# Antibody Fv Replacements Against PurS, a Case Study

The target is phosphoribosylformylglycinamidine synthase subunit PurS from Synergistales.

Target sequence: MLRHVHVFVQLKEGVLDIQGKTVANSLVSLGHDSLGSAKVGKYIQLWIEADSAAGARKEAEQMCDDLLVNPIIEQYRIEVEGE

Starting antibody Fv, heavy chain then light chain, each numbered sequentially: VH: QVQLQQSGAELVKPGASVKLSCKASGYTFTSNHIYWVKQRPGQGLEWIGEINLERGIANFNEKFKSKATLTVDKSSSTAYMQLSSLTSEDSAVYYCTRISDSTYWGQGTLVTVSA VL: DIQMTQSPASLSVSVGETVTITCRASENIDVNLAWYQQKQGKSPQLLVYAAAVLADGVPSRFSGSGSGTQYSLKINSLQSEDFGSYYCQHFENRVLTFGGGTKLEIK

Backbone model:
């Protein structure tokens, strides 16, 4: 069964978000003066063949460990459809 | 508590091979990769390669592709590095390290290559 | 491949002095840089990650800074236990790259 998995990757607390600062500065320069700050992360969708939602989650965690997430500077959250 | 326990010092002859071990213990729910690092006497740190403890897939520094072979024994959570065709340039302390939400280092294994 | 150029190679300093060690990357590494301390005969220990975040238990006299290609480790009011070697390290996509190291010696 092909299962839809959502991976949300964001920088850890205290890590400098260069892209977020650039986005915020650009939005303020376009007149959005009420904006305090912005943070930019990654949203990754996976379609994983698995017999269970738990199996799909485990596979997605391995993909994060192998490629999708830099464990020193990033953290992530996984949501599996149908859990 | 996460720990990496490395095998004992080795004294070997040129041209021989040596197999070093790194046993991981303690709970971790993060990275399953073990990285190997070389440090010659009085010298800096140099990355050799890494291997996934669960899947046994390795990635190497190009400099070490023909020198080092990485394997794992998943049942004992032990990574192995075999160094082949030893020369005096291979005399060093070899560390294993695990990089996740924190960094954990083995105590190092001294390899001495001597005629 | 990314190269890390660390300077100085050695320093001879006294307790109480302030020390700055620098690391230059051959290309932009975005703050993917750590600093390690290695005391004689010991394994390296993490001091700083993400260029400026202190690892747990590291004294506040240590600080990291920088972005892009230029990074620094600063030690304020050097203590006797701070002598040893220091390495910058870039880690990305399961590849480790180390600077050449800085040996900090007692004057």
């Amino acid at each position: 069964m092909l299962r839809h998995v959502h991976v949300f990757v964001q920088l850890k607390e205290g890590v400098l978000d260069i892209q977020g600062k650039t986005v915020a500065n650009s939005l303020v320069s376009l007149g959005h003066d009420s904006l305090g700050s912005a943070k930019v992360g990654k949203y990754i969708q996976l379609w994983i063949e698995a017999d269970s939602a738990a199996g799909a989650r485990k596979e997605a965690e391995q993909m994060c460990d192998d490629l999708l997430v830099n464990p020193i500077i990033e953290q992530y959250r996984i949501e599996v459809e149908g859990e | 508590q996460v720990q990496l326990q490395q095998s004992g010092a080795e004294l070997v002859k040129p041209g021989a091979s040596v197999k070093l071990s790194c046993k991981a213990s303690g709970y971790t729910f993060t990275s399953n990769h073990i990285y190997w690092v070389k440090q010659r006497p009085g010298q800096g740190l140099e990355w050799i390669g890494e291997i996934n403890l669960e899947r046994g897939i390795a990635n190497f520094n190009e400099k070490f592709k023909s020198k080092a072979t990485l394997t794992v024994d998943k049942s004992s959570s032990t990574a192995y590095m075999q160094l082949s065709s030893l020369t005096s340039e291979d005399s060093a302390v070899y560390y294993c390290t695990r990089i996740s939400d924190s960094t954990y280092w083995g105590q190092g294994t001294l390899v001495t290559v001597s005629a | 491949d990314i190269q890390m150029t660390q300077s100085p190679a050695s320093l001879s300093v006294s307790v109480g002095e302030t020390v700055t060690i620098t690391c230059r990357a051959s290309e932009n590494i975005d703050v993917n840089l750590a600093w390690y301390q290695q005391k004689q005969g010991k394994s390296p220990q993490l001091l700083v990650y993400a260029a400026a975040v202190l690892a747990d238990g590291v004294p506040s006299r240590f600080s990291g800074s920088g972005s892009g290609t230029q990074y620094s480790l600063k030690i304020n009011s050097l203590q006797s236990e701070d002598f040893g070697s220091y390495y910058c390290q870039h880690f990305e996509n399961r590849v480790l790259t180390f600077g050449g190291g800085t040996k900090l010696e007692i004057k």

Every structure and every binding outcome described here was computed by a model; none was measured in a laboratory.

1. The first mutant carried two heavy-chain CDR-H1 replacements, S31->R and H33->Y. It was less likely to bind, by the model, than the starting design, which remained the current lead. S31 had hydrogen-bonded to target D65 and H33 to target D66; neither new side chain could be placed with confidence. Arginine's positive charge might seem suited to an acidic site, so the contacts leave the loss unexplained.

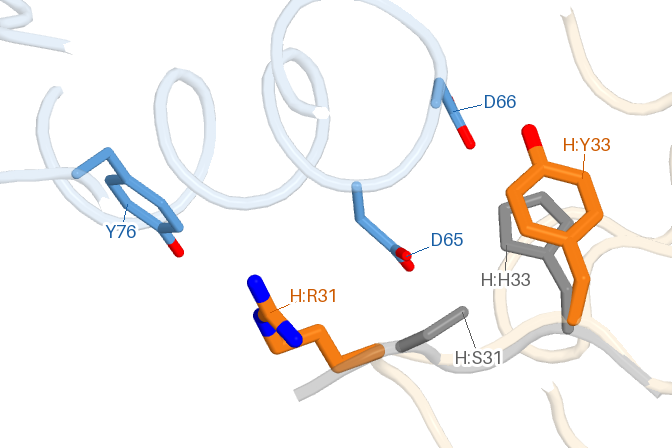
Heavy-chain S31->R and H33->Y near target D65 and D66, with the old side chains in gray, the new in orange and the target in blue, laid onto the earlier design's pose. Dashes in these pictures mark polar contacts in a single prediction; only those that persist from model to model count as bonds in the text.

2. The next mutant combined heavy-chain H33->F with light-chain N32->V in CDR-L1. The replacements were predicted to diminish binding, and the current lead stayed in place. H33 had hydrogen-bonded to target D66, while light-chain N32 made only slight contact with target N70 and I73. The new contacts could not be modelled reliably. Phenylalanine's side chain cannot form histidine's hydrogen bond, a likely part of the loss, though the two changes were not separated.

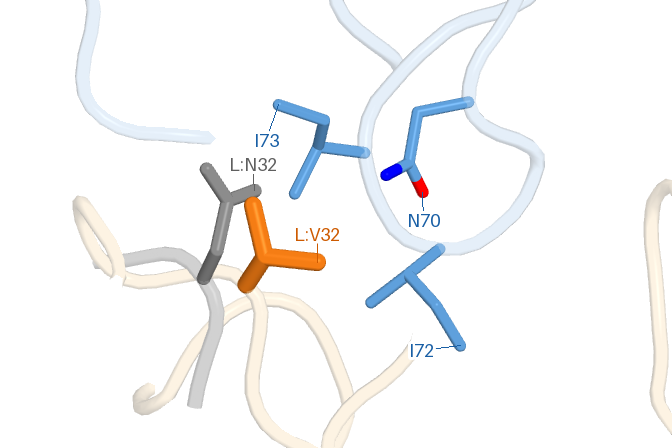
Light-chain N32->V beside target N70, I72 and I73.

3. Three heavy-chain replacements came together: N52->R and R55->Y in CDR-H2, and D101->E in CDR-H3. The modelled interaction became much weaker, so the current lead was kept. N52 had hydrogen-bonded to target D66 and R55 had formed a salt bridge with it; D101 lay in light contact with target K12 and P71. No dependable placement emerged for the new side chains. Losing R55's charge opposite D66 probably hurt, but its share cannot be isolated.

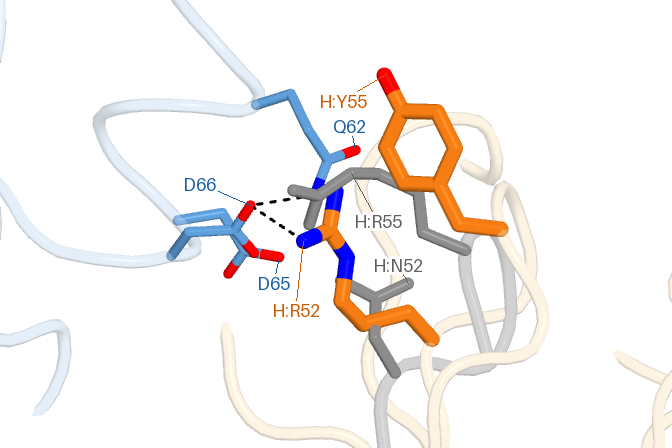
Heavy-chain N52->R and R55->Y near target Q62, D65 and D66.

4. This mutant held heavy-chain H33->K and N52->T with light-chain D30->A and E92->M. Predicted affinity was far lower, and the current lead did not change. Both heavy-chain residues had hydrogen-bonded to target D66. Light-chain D30, in CDR-L1, only grazed target I18, and E92, in CDR-L3, had no steady target contact. The replacements' positions were uncertain. Lysine kept a positive charge available to D66 and threonine remained polar, so the known contacts do not explain so large a drop.

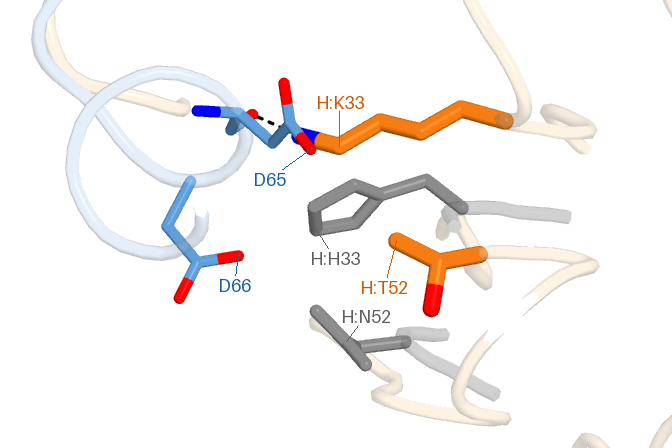
Heavy-chain H33->K and N52->T facing target D65 and D66.

5. Heavy-chain S31->N and H33->L were joined by light-chain D30->Y and A50->S. The predicted effect was strongly negative; the current lead was retained. Before the change, S31 and H33 hydrogen-bonded to target D65 and D66 respectively, and A50, in CDR-L2, packed against target V15. D30 made a marginal contact with target I18. The model did not settle on contacts for the mutant. Leucine's apolar side chain could not replace the histidine hydrogen bond, one plausible contribution among four changes.

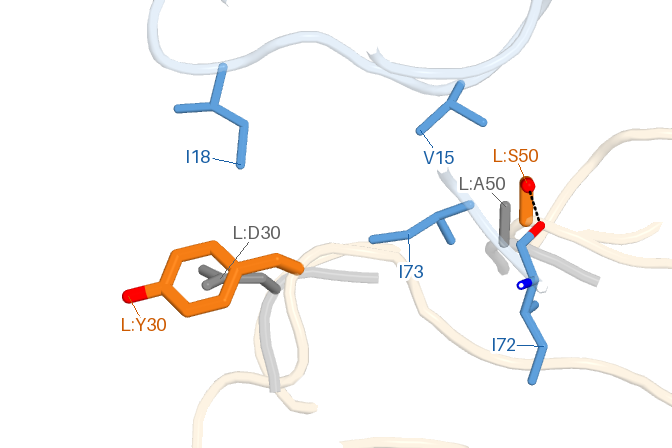
Light-chain D30->Y and A50->S near target V15, I18, I72 and I73.

6. Heavy-chain D101->F was tested with light-chain V31->A and F91->L. This mutant was much less likely to bind, by the model, and was not carried forward. F91, in CDR-L3, had packed on target P71 and I72. D101 was only in slight contact with target K12 and P71, as was V31 with target V15 and L16. The new arrangement was unresolved. Leucine lacks phenylalanine's aromatic ring, which may have weakened the packing at P71 and I72.

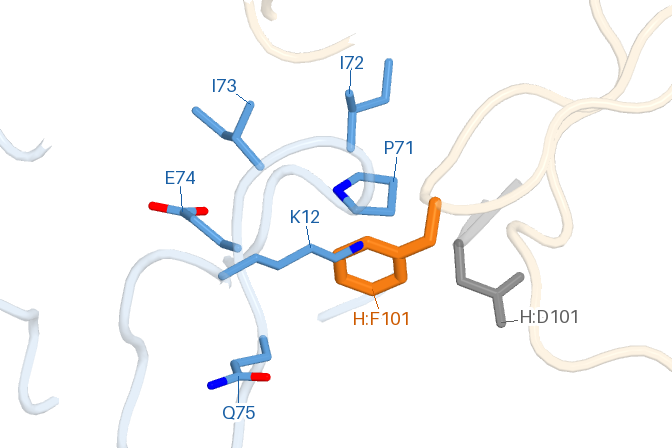
Heavy-chain D101->F near target K12, P71 and I72, laid onto the earlier design's pose.

7. Heavy-chain D101->Y accompanied light-chain V53->I and, again, F91->L. Binding was predicted to diminish greatly, leaving the current lead unchanged. F91 supplied packing on target P71 and I72; V53, in CDR-L2, just reached target G14 and V15. D101 lay close to target K12 and P71. Contacts after replacement remained unclear. Tyrosine removed a negative charge near positively charged K12, a possible cost, although F91->L was also present.

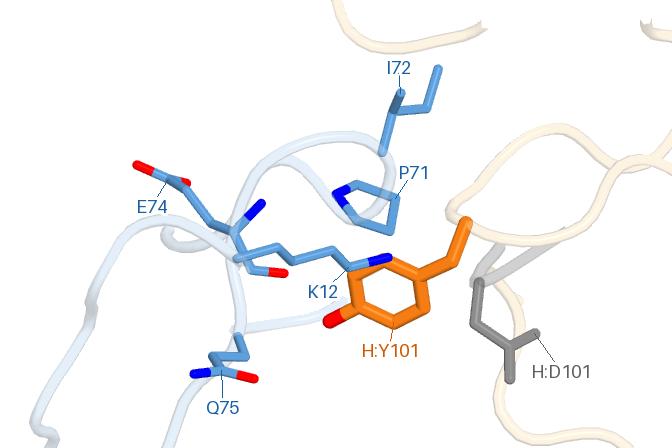
Heavy-chain D101->Y near target K12 and P71, laid onto the earlier design's pose.

8. Here heavy-chain H33->R and N52->S were paired with light-chain V31->I and N32->V. Predicted affinity was essentially unchanged, and the current lead was kept. R33 packed on target D65 and formed a salt bridge with D66, replacing H33's hydrogen bond to D66. S52 lost N52's hydrogen bond to D66. I31 still made only light contacts, now including target I73, while V32 packed on target I72 and I73. Elsewhere, heavy-chain I99 and light-chain Y49 shifted their packing from I72 to P71 and K12 respectively, and heavy-chain K74 came near target K58, a pairing of like charges. The new salt bridge may have offset losses elsewhere.

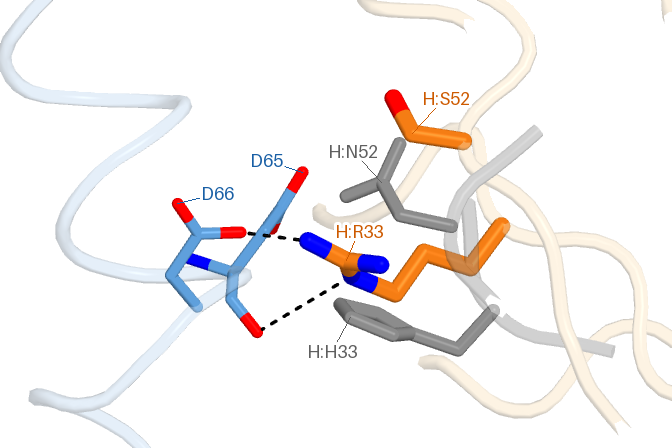
Heavy-chain H33->R and N52->S facing target D65 and D66.

9. Three light-chain replacements followed: V31->R, E92->S and R94->S. The modelled interaction weakened severely, so the current lead stood. V31 had lightly touched target V15 and L16, and E92 had no steady contact. R94, in CDR-L3, had packed on target D66 and hydrogen-bonded to its backbone. None of the new side chains had a trustworthy position. Placing arginine's charge near apolar V15 and L16 was probably unfavorable, but the loss of R94 is confounded with it.

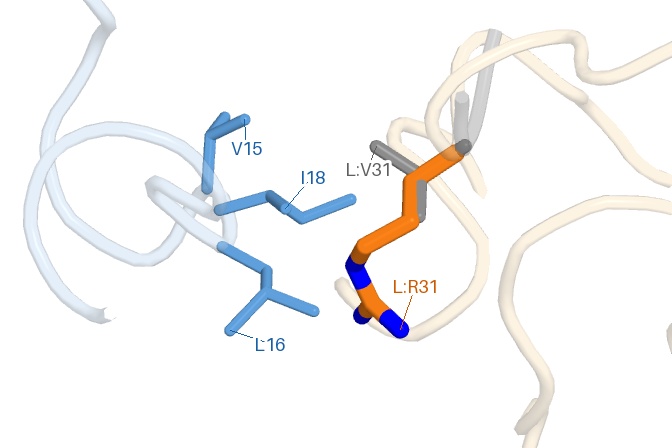
Light-chain V31->R near target V15, L16 and I18, laid onto the earlier design's pose.

10. Heavy-chain S100->R in CDR-H3 was combined with light-chain F91->W. The predicted effect was negative, and the current lead remained. S100 had made slight contact with target P71 and I72, the same residues on which F91 packed. The mutant's contacts could not be assigned with confidence. Tryptophan preserved aromaticity but added bulk, which may have fitted poorly; S100->R could equally have contributed.

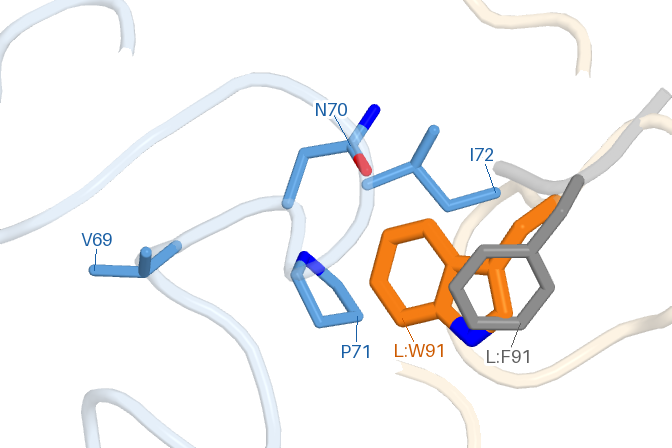
Light-chain F91->W beside target V69, N70, P71 and I72.

11. Heavy-chain R55->Y returned, this time with light-chain A50->I. The mutant was far less likely to bind, by the model, and the current lead was unchanged. R55 had formed a salt bridge with target D66, and A50 had packed on target V15. Neither replacement was confidently positioned. Neutral tyrosine could not restore the charge pairing with D66, a probable reason for some of the loss, while the effect of a larger residue at position 50 stayed unresolved.

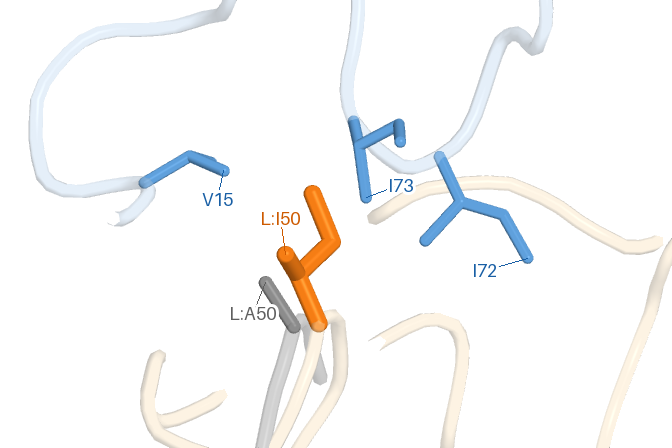
Light-chain A50->I near target V15, I72 and I73, laid onto the earlier design's pose.

12. Heavy-chain N32->Q and I99->K were joined by light-chain D30->S and R94->D. Predicted affinity was lower, and the current lead was retained. Heavy-chain N32 had used its backbone to hydrogen-bond to target D65, I99 had packed on target I72, and D30 had skimmed target I18. R94 had contacted target D66 through packing and a hydrogen bond to its backbone. The replacement contacts were indeterminate. Aspartate at 94 placed a negative charge near acidic D66, which may have caused repulsion.

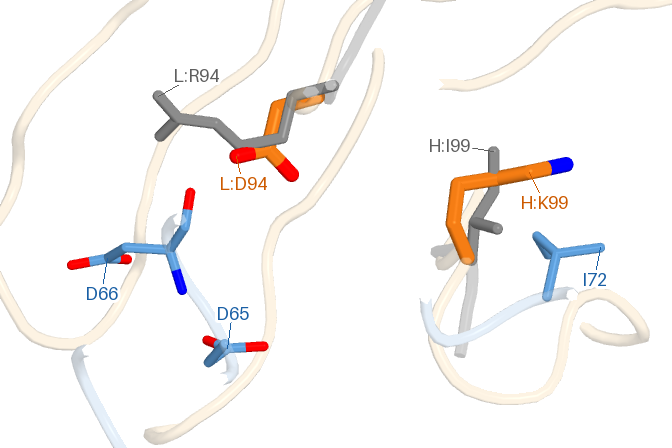
Heavy-chain I99->K and light-chain R94->D near target D65, D66 and I72.

13. All three replacements in this mutant were in the heavy chain: S31->F, R55->D and D101->S. Binding was predicted to fall sharply, and the current lead stayed. S31 had hydrogen-bonded to target D65, R55 had formed a salt bridge with target D66, and D101 had lightly contacted target K12 and P71. The new side chains lacked a convincing placement. R55->D exchanged attraction toward D66 for likely repulsion, though the other changes may also have mattered.

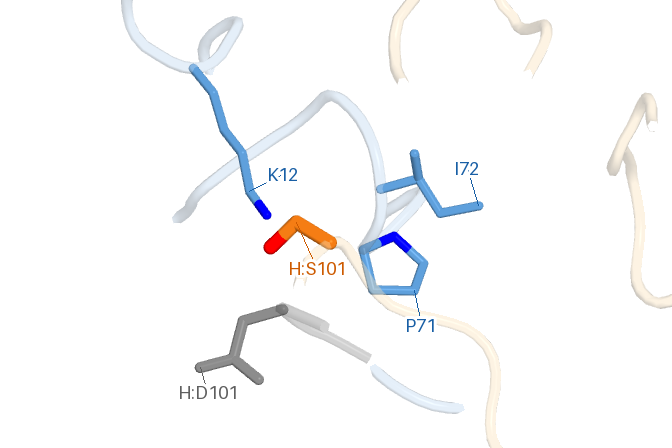
Heavy-chain D101->S near target K12, P71 and I72, laid onto the earlier design's pose.

14. Two light-chain replacements, D30->G and E92->D, were made together. They were predicted to boost binding, and this mutant became the current lead. G30 kept a slight contact with target I18, and D92 gained one with target N70, where E92 had none that was steady. Elsewhere, unchanged heavy-chain E54 formed a salt bridge with target K58. That pairing of opposite charges may have helped, but the small local changes do not show how either replacement produced it.

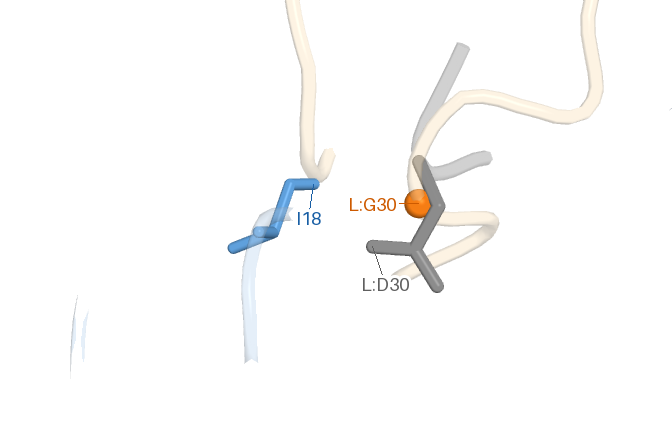
Light-chain D30->G beside target I18.

15. To this lead were added heavy-chain F29->S and S31->H in CDR-H1, and light-chain A51->M in CDR-L2. The mutant was more likely to bind, by the model, and became the current lead. H31 kept S31's hydrogen bond to target D65 and also packed on target P71. S29, like F29, had no steady contact, whereas M51 gained a slight one with target L16. Heavy-chain H33 exchanged its hydrogen bond to D66 for one to D65, and N52 gained one to D65. The N32 backbone bond to D65 and the E54 salt bridge with K58 disappeared. Methionine's apolar side chain suited its contact with L16, but the gain cannot be assigned to one change.

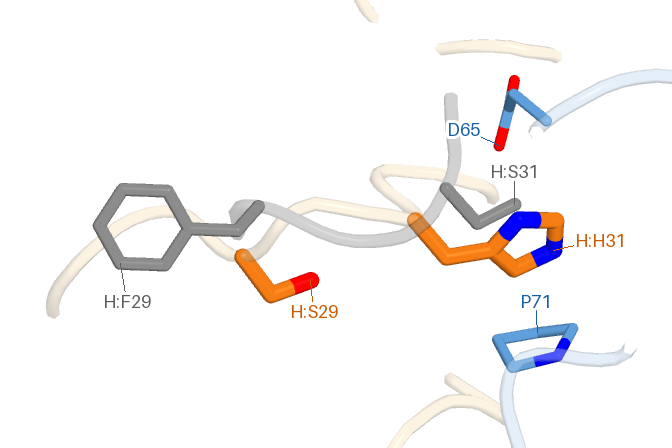
Heavy-chain F29->S and S31->H near target D65 and P71.

16. Four replacements were combined: heavy-chain H31->S and I99->L, and light-chain N32->E and R94->I. The modelled interaction grew stronger, and this mutant was carried forward as the current lead. S31 retained H31's hydrogen bond to target D65 and packing on P71, and L99 kept I99's packing on I72. E32 lost N32's hydrogen bond to target N70, leaving slight contacts with N70 and I73. I94 gave up R94's contacts with D66 and packed on target L67. Heavy-chain N32 regained its backbone bond to D65, while H33 hydrogen-bonded to D66 and the backbone of D65. Light-chain V31 lost packing on I73. The apolar pairing of I94 with L67 may have contributed to the improvement.

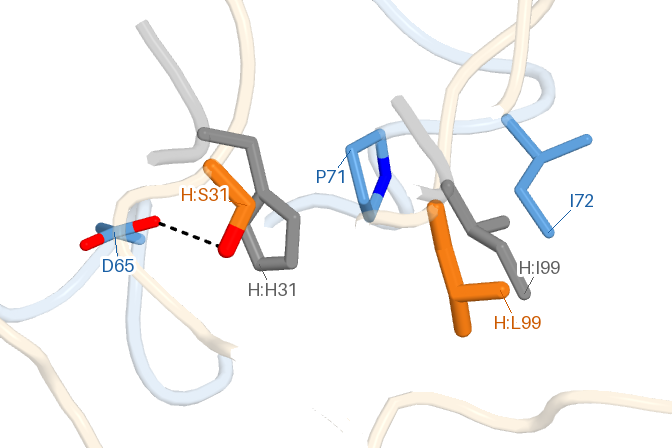
Heavy-chain H31->S and I99->L near target D65, P71 and I72.

17. Heavy-chain D101->E was tested with light-chain G30->V, V31->F and Y49->K. Predicted affinity was far lower, and the current lead was kept. D101 had packed on target K12 and formed a salt bridge with it; V31 had packed on target I18, which G30 merely brushed. Y49, in the framework, had packed on target I72. The altered contacts were not reliably modelled. Replacing Y49's aromatic side chain with charged lysine beside apolar I72 was probably unfavorable, though not separable from the other changes.

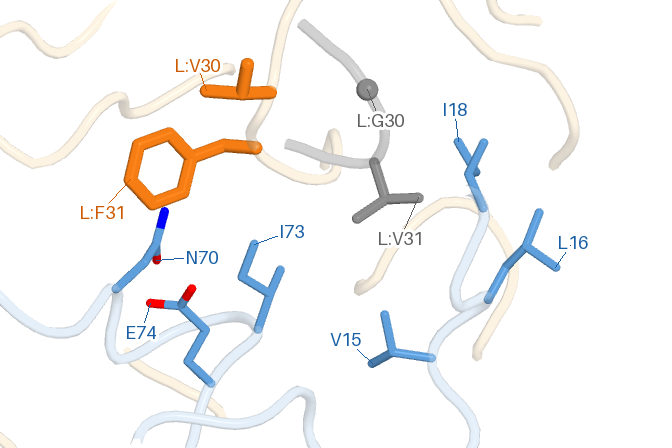
Light-chain G30->V and V31->F near target V15, L16, I18 and I73, laid onto the earlier design's pose.

The best design was the mutant from paragraph 16, predicted to be far more likely to bind than the starting design. Its modelled interface carried moderate confidence.

Final antibody Fv, heavy chain then light chain: VH: QVQLQQSGAELVKPGASVKLSCKASGYTSTSNHIYWVKQRPGQGLEWIGEINLERGIANFNEKFKSKATLTVDKSSSTAYMQLSSLTSEDSAVYYCTRLSDSTYWGQGTLVTVSA VL: DIQMTQSPASLSVSVGETVTITCRASENIGVELAWYQQKQGKSPQLLVYAMAVLADGVPSRFSGSGSGTQYSLKINSLQSEDFGSYYCQHFDNIVLTFGGGTKLEIK

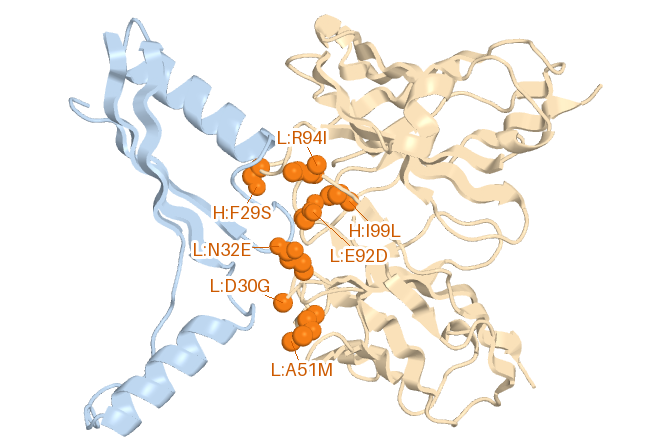
The whole final complex, with the target in pale blue, the binder in pale orange and the side chains that differ from the start as orange spheres.

What this target wants from a binder, according to the predictions, is polar and positively charged heavy-chain contacts beside apolar packing. At target D65 and D66, they favored a small polar residue or histidine at heavy-chain 31, a hydrogen-bonding or positively charged residue at 33, and arginine at 55. Not every such choice succeeded: S31->N and H33->K both appeared in losing combinations. All mutants changing R55 did much worse, always alongside other replacements. Asparagine at 52 was favored, although serine was tolerated in one combination.

Negative charge was useful near the target's lysines: D101 paired with K12 and E54 with K58 in the final model. Every mutant changing D101 fared much worse, even with glutamate, but none isolated that position.

Around target I72, the predictions favored apolar isoleucine or leucine at heavy-chain 99 and aromatic Y49 and F91 in the light chain. At light-chain 94, isoleucine packing on L67 accompanied a gain, while serine and aspartate accompanied losses. Small, apolar A50 and modest, apolar V31 also suited the modelled surface.

The predictions advise against negative charge facing D66, charged side chains against the apolar patch, and casual changes to R55, D101 or F91. Because the replacements were tested in groups, these are preferences to examine singly, not established rules.